The target is a nucleotidyltransferase family protein from an unclassified Flavobacterium.

Target sequence: MSSFGLSSNYITKINSVFHQYFNIDEVIIFGSRAKGNYRDNSDIDLAIKGKLIDLSTLQQIENKLEELYIPNFIDLIIFDKIENPHLVNHINRVGKQFYKKGKSY

Starting nanobody, numbered sequentially along its chain: QVQLVESGGGLVRTGGSLRLSCAASGSVLSILKVKWYRQAPGLQREWIATINYDGKTYYASSVEGRFTGSRENEETVYLYLNNLEPEDTAVYYCEVDTFETDEVYWGQGTQVTVSS

The predicted pose of the binder on its target:
């Protein structure tokens, strides 16, 4: 079954990448797919929560996500590094769990 | 209440440049994402550019290398149209998604006409 307007296959593929990184505790989906105003081709906006996730690790994750050949743009950010308070408030308002460490995906 | 205004269109010769702006205003408005579309007479509306909350940009292959999007601030986004060709003639629209609301907003469009 799909969530956020995405097939379960796409969600499983994306989460298999996050699973490779032990310091990722949780990933939160935000933006249109969390709000419910998405289209089929809408971006997938994801915020990573975890410890000691640096820009090098973020870039590795982004590269692995690109190799999945999912047609949607996947935007990935580190939650604890967000400087824009509007983005933080948005994620707190509409954000939903996309991945949780130790949970079956 | 969110008010969305595109501007910057006009008539330009082939090879010329224009700067389009997309400005949203409201008591609590902040832009999450702007998507630019265009529609030429008799054609389907075409996605051409996306400007994200973090300043990242994405482009359709038809405009990549010639068009550049940028965020001015939380309320205004620009689209720079360079090296324009007659086939770029269209009405240009911005679609705005905000941090604060669950609706997507469209402007009325701004006409770009490129003469040979």
């Amino acid at each position: 079954m799909s969530s956020f307007g995405l097939s379960s296959n796409y969600i499983t593929k994306i989460n298999s990448v996050f699973h490779q990184y032990f310091n990722i505790d949780e990933v939160i989906i935000f933006g249109s797919r969390a709000k419910g105003n998405y289209r089929d081709n809408s971006d997938i906006d994801l915020a990573i929560k975890g410890k000691l996730i640096d820009l090098s690790t973020l870039q590795q994750i982004e590269n692995k996500l690109e190799e999945l050949y999912i047609p949607n743009f996947i935007d990935l950010i580190i939650f604890d590094k967000i400087e824009n308070p509007h983005l933080v408030n948005h994620i707190n308002r509409v954000g939903k769990q996309f991945y949780k460490k130790g949970k079956s995906y | 209440q969110v008010q969305l205004v595109e501007s910057g269109g006009g008539l330009v010769r082939t090879g010329g440049s224009l700067r389009l702006s997309c400005a949203a205003s409201g008591s609590v408005l902040s832009i999450l994402k702007v998507k630019w579309y265009r529609q030429a007479p008799g054609l389907q509306r075409e996605w051409i550019a996306t400007i994200n909350y973090d300043g990242k940009t994405y482009y359709a292959s038809s405009v990549e290398g010639r068009f550049t999007g940028s965020r001015e601030n939380e309320e205004t986004v620009y689209l720079y149209l360079n090296n324009l060709e007659p086939e770029d003639t269209a009405v240009y629209y911005c679609e705005v998604d905000t941090f604060e609301t669950d609706e997507v907003y469209w402007g009325q469009g701004t006409q770009v006409t490129v003469s040979s």

All structures and binding changes here are computed rather than measured, and reflect how a model judges each variant's interface.

The first variant substitutes Y to E at position 53 and F to D at position 99 of the binder, and is predicted to bind far more weakly than its parent, the starting design. In the parent, Y53 in CDR2 rests against target F30, I77 and L87, while F99 in CDR3 lies against target H86, L87 and H90. The variant cannot be placed reliably on the target. Carboxylates are probably poor replacements for rings on these largely nonpolar and aromatic surfaces.

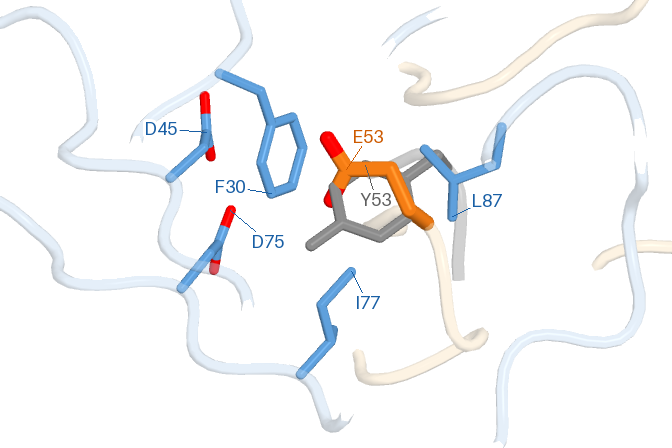
Y to E at position 53, with the old side chain gray, the new one orange and target residues, including F30, I77 and L87, blue. These views use one predicted model apiece and draw its polar contacts as dashes; the description keeps to bonds found in a majority of the models.

Substituting E to S at position 100 and D to T at position 102 is expected to hurt. Both CDR3 positions loosen their hold on target R93: S100 loses a backbone hydrogen bond, and T102 loses a salt bridge. T102 also stops touching target K35. Removing negative charge beside these basic residues is a likely cause.

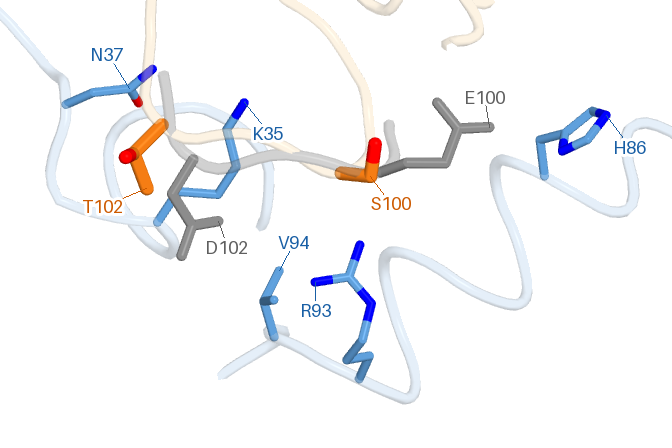
E to S at position 100 and D to T at position 102, near target K35, N37 and R93.

With E to Q at position 100 and V to L at position 104, predicted binding is essentially unchanged, and the parent stays. Q100 keeps the backbone hydrogen bond with target R93, and L104 touches target N37 as valine does. The charge at position 100 therefore seems dispensable, which hints that D102 is the more useful of the two acids just removed.

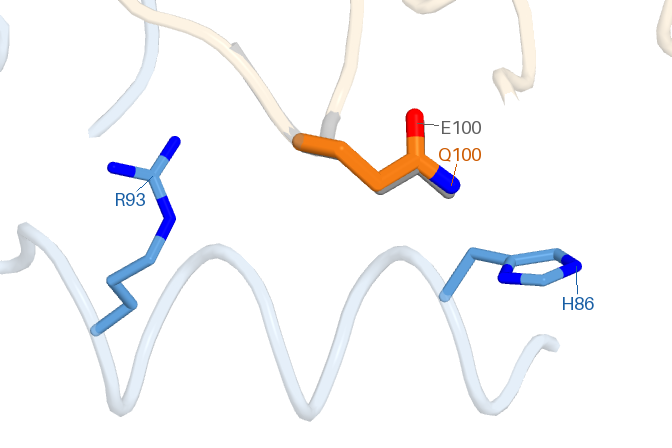
E to Q at position 100, beside target H86 and R93.

Y to R at position 53, together with E to S at position 100, gives a much poorer predicted binder. No dependable bound arrangement emerges, so the new contacts are unknown. Both charge signs have now fared badly at position 53, though never alone, suggesting that target F30, I77 and L87 prefer an uncharged ring.

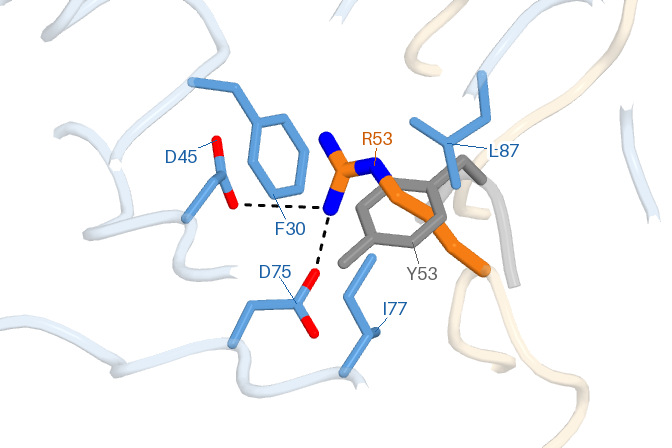
Y to R at position 53, near target F30, I77 and L87.

The next variant combines E to Y at position 95 with F to S at position 99, and the modelled interaction gets far weaker. The salt bridge from E95 to target R39 disappears, and tyrosine finds no lasting partner. S99 retains a backbone hydrogen bond with target R93 but gives up the ring's contacts with target H86, L87 and H90. Either loss could account for the decline.

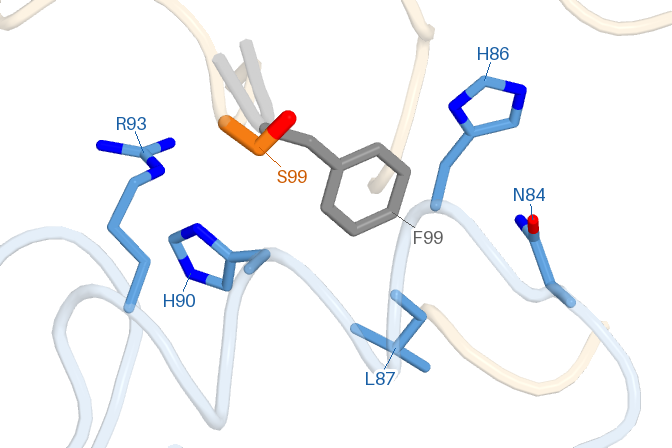
F to S at position 99, with target H86, L87, H90 and R93.

V to A at position 34 and Y to R at position 58 together are expected to help. Residue 34 has no stable contact with the target in either form. Y58 lies against target F73 and hydrogen bonds to target D75; arginine keeps the F73 contact and forms salt bridges with target D43 and D75. Its long stem and positive tip suit an aromatic residue next to acids, making it the likelier contributor. Both substitutions pass into the new parent.

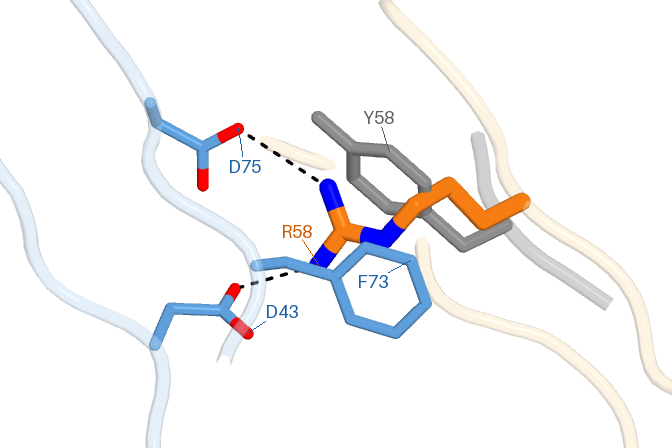
Y to R at position 58, with target D43, F73 and D75.

On this parent, L to M at position 32 and K to P at position 33 make the modelled interaction much weaker. M32 keeps contact with target H90 and adds target G31. Proline, however, replaces none of the salt bridges from K33 to target D43, D45 and D75, and binder R58 loses its bridge to D75 as well. This acidic cluster appears to need the lysine's charge, and proline may also distort CDR1.

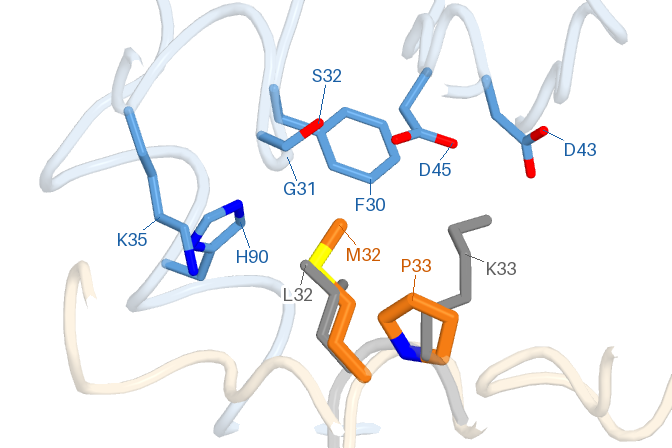
L to M at position 32 and K to P at position 33, near target G31, D43, D45 and H90.

A variant with F to E at position 99 and D to N at position 102 is predicted to bind far more weakly. E99 hydrogen bonds to target H86 and N89 but no longer lies against target L87 and H90. N102 trades the salt bridge with target R93 for a hydrogen bond. The new polar contacts apparently do not repay the loss of a ring and a charge pair.

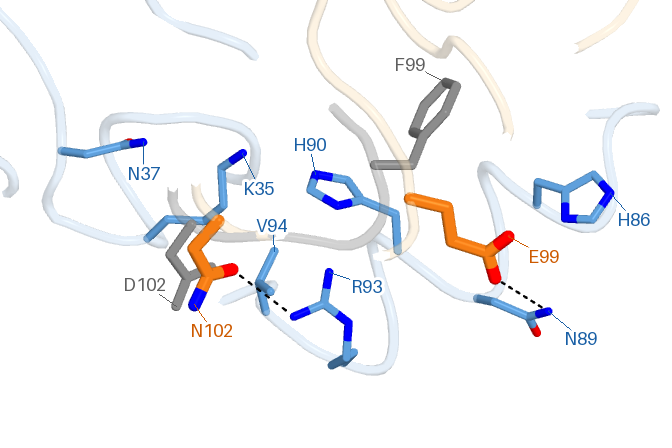
F to E at position 99 and D to N at position 102, with target H86, N89, H90 and R93.

Y to D at position 53 plus R to P at position 58 is expected to hurt greatly. The model finds no trustworthy placement for this variant. It lacks both the ring that covers target F30, I77 and L87 and the positive charge that pairs with target D43 and D75. Those acids may also repel the new aspartate.

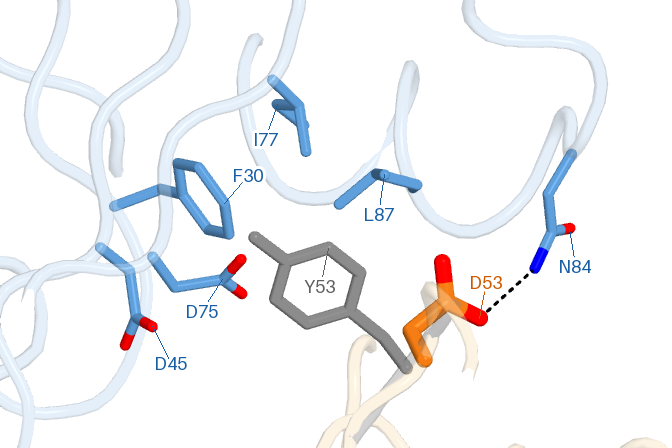
Y to D at position 53, near target F30, D45, D75 and I77.

Pairing R to Y at position 58 with V to D at position 104 yields a poorer predicted binder. D104 gains a hydrogen bond to target N37, which valine only grazes. The restored tyrosine touches target F73 and hydrogen bonds to target D75, but the arginine's salt bridges are gone. Since A34 is still present, this supports R58 as the source of the earlier gain.

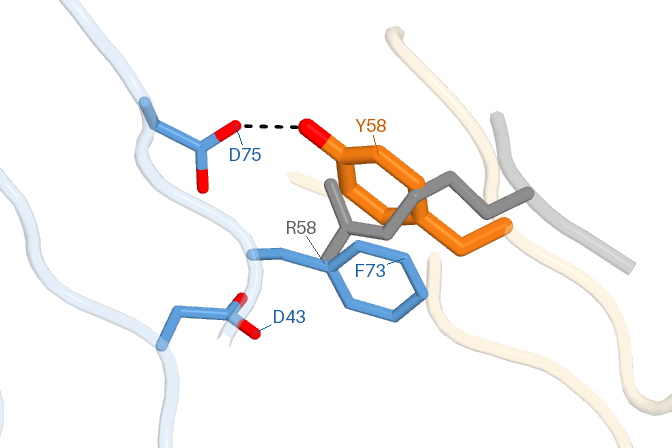
R to Y at position 58, beside target D43, F73 and D75.

With L to F at position 32 and F to Y at position 99, the nanobody is predicted to bind more tightly. Where leucine touches target H90, F32 settles against target F30 and G31. Y99 preserves the ring contacts with target H86, L87 and H90 and adds a hydrogen bond to target N84. Binder R58 loses its salt bridge to target D75, but the new aromatic contact, the added hydroxyl or both seem to outweigh that. This variant becomes the parent.

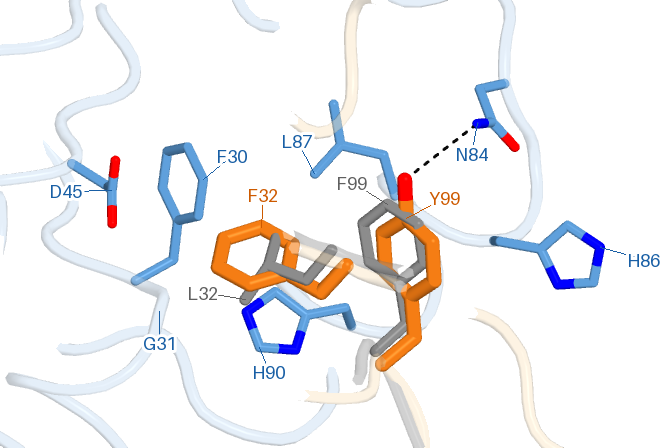
L to F at position 32 and F to Y at position 99, with target F30, G31, N84 and H86.

F to Y at position 32 and E to H at position 103 weaken the modelled interaction. Y32 stays against target F30 and G31 and gains a hydrogen bond to target D45, while residue 103 only brushes target N37 either way. The contacts do not explain the decline. Taking the hydroxyl out of water may be costly, or the lost negative charge may matter at a distance.

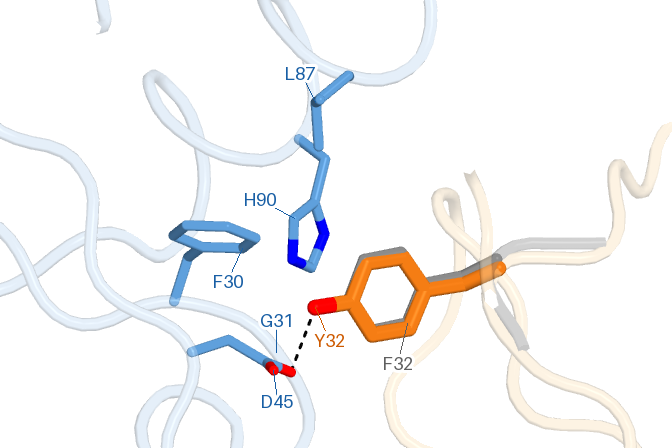
F to Y at position 32, near target F30, G31 and D45.

The variant carrying R to Y at position 58 and E to T at position 100 is a poorer predicted binder. Residue 100 makes only glancing contact before and after. Y58 maintains contact with target F73 but cannot form the salt bridge to target D43, again pointing to the value of a positive charge here. Binder S30 also slips away from target H86.

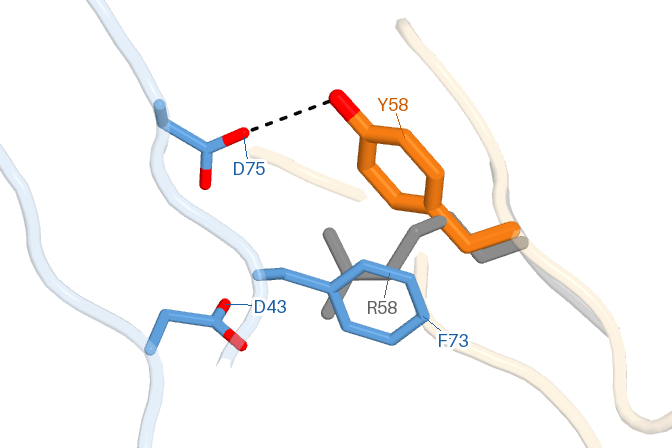
R to Y at position 58, shown with target D43, F73 and D75.

Substituting R to L at position 58 and D to F at position 97 is expected to hurt badly. Leucine still meets target F73, but the bridge to target D43 is lost. F97 makes no lasting contact, whereas D97 forms a salt bridge with target K35 and a hydrogen bond with target N37. Binder Y37 also loses its hydrogen bond to target R39. Nonpolar side chains seem unable to stand in for these charge pairs.

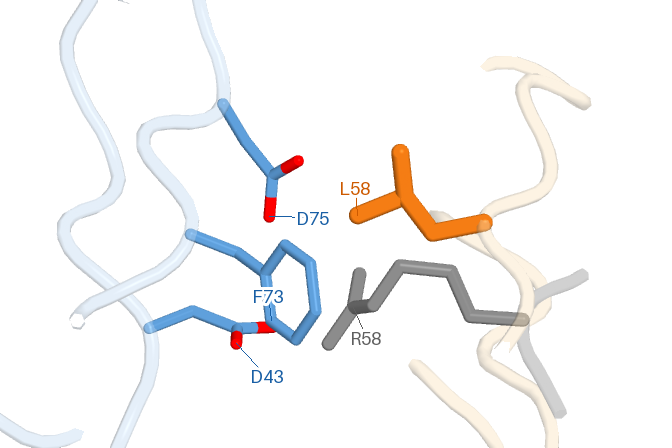
R to L at position 58, near target D43, F73 and D75.

After E to L at position 95 and D to T at position 97, the modelled interaction gets weaker. Neither new residue engages the target steadily, so the salt bridges to target R39 and K35 vanish, along with the hydrogen bonds from D97 to target N37 and from binder Y37 to target R39. This basic stretch of the target probably favors acidic partners.

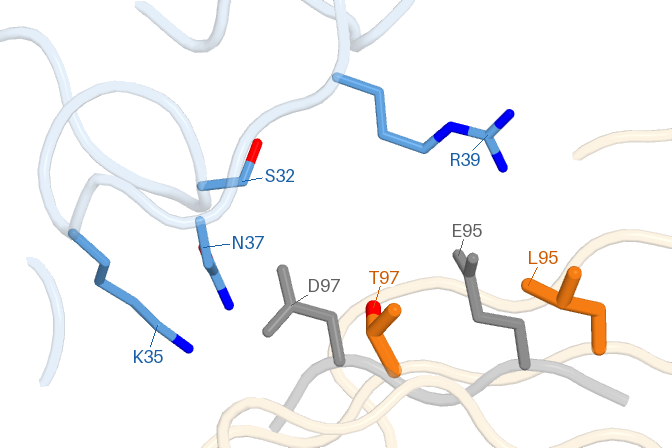
E to L at position 95 and D to T at position 97, with target K35, N37 and R39.

S to W at position 30, combined with E to Q at position 100, makes a far poorer predicted binder. Serine touches only target H86, while tryptophan spreads across target N84, H86 and L87. Meanwhile binder E74 loses its contacts with N84 and H86, and R58 loses its bridge to target D43. Q100 gives up only faint contacts and is tolerated in an earlier variant, so the likelier explanation is that the bulky tryptophan displaces useful interactions.

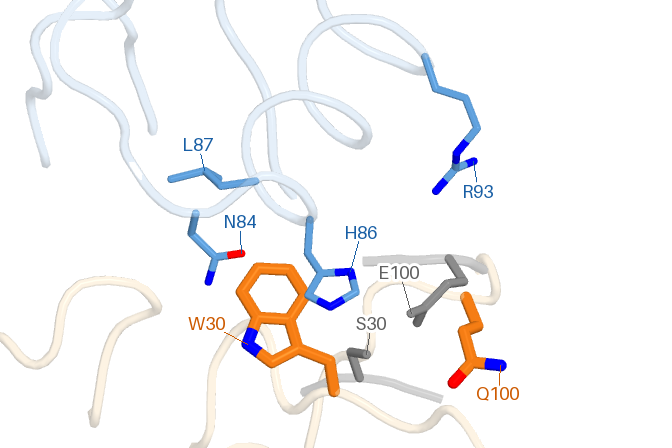
S to W at position 30 and E to Q at position 100, near target N84, H86, L87 and R93.

The best design overall carries L to F at position 32, V to A at position 34, Y to R at position 58 and F to Y at position 99. It is predicted to bind far more tightly than the starting nanobody, with a confidently modelled interface.

Final sequence: QVQLVESGGGLVRTGGSLRLSCAASGSVLSIFKAKWYRQAPGLQREWIATINYDGKTRYASSVEGRFTGSRENEETVYLYLNNLEPEDTAVYYCEVDTYETDEVYWGQGTQVTVSS

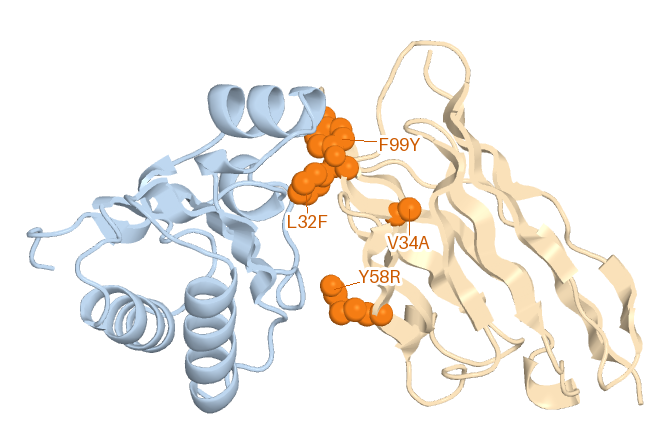
The whole final complex, with the target pale blue, the binder pale orange and the side chains that differ from the start as orange spheres.

For this target, the predictions favor aromatic rings supported by well-matched charges. Binder Y53 covers target F30, I77 and L87; F32 meets target F30 and G31; and Y99 lies against target H86, L87 and H90 while hydrogen bonding to N84. Positive side chains at binder positions 33 and 58 suit the acidic cluster around target D43 and D45. Acids at binder positions 95, 97 and 102 pair with target R39, K35 and R93, respectively. Positions 100 and 104 appear to tolerate conservative substitutions. Because every variant changes two residues, these individual roles remain inferences.

The predictions disfavor charged or small residues in place of the rings at 53 and 99, proline at 33, tryptophan at 30 and removal of the paired charges. An extra hydrogen bond or a broader contact does not guarantee a better predicted binder, especially when it comes at the expense of existing interactions.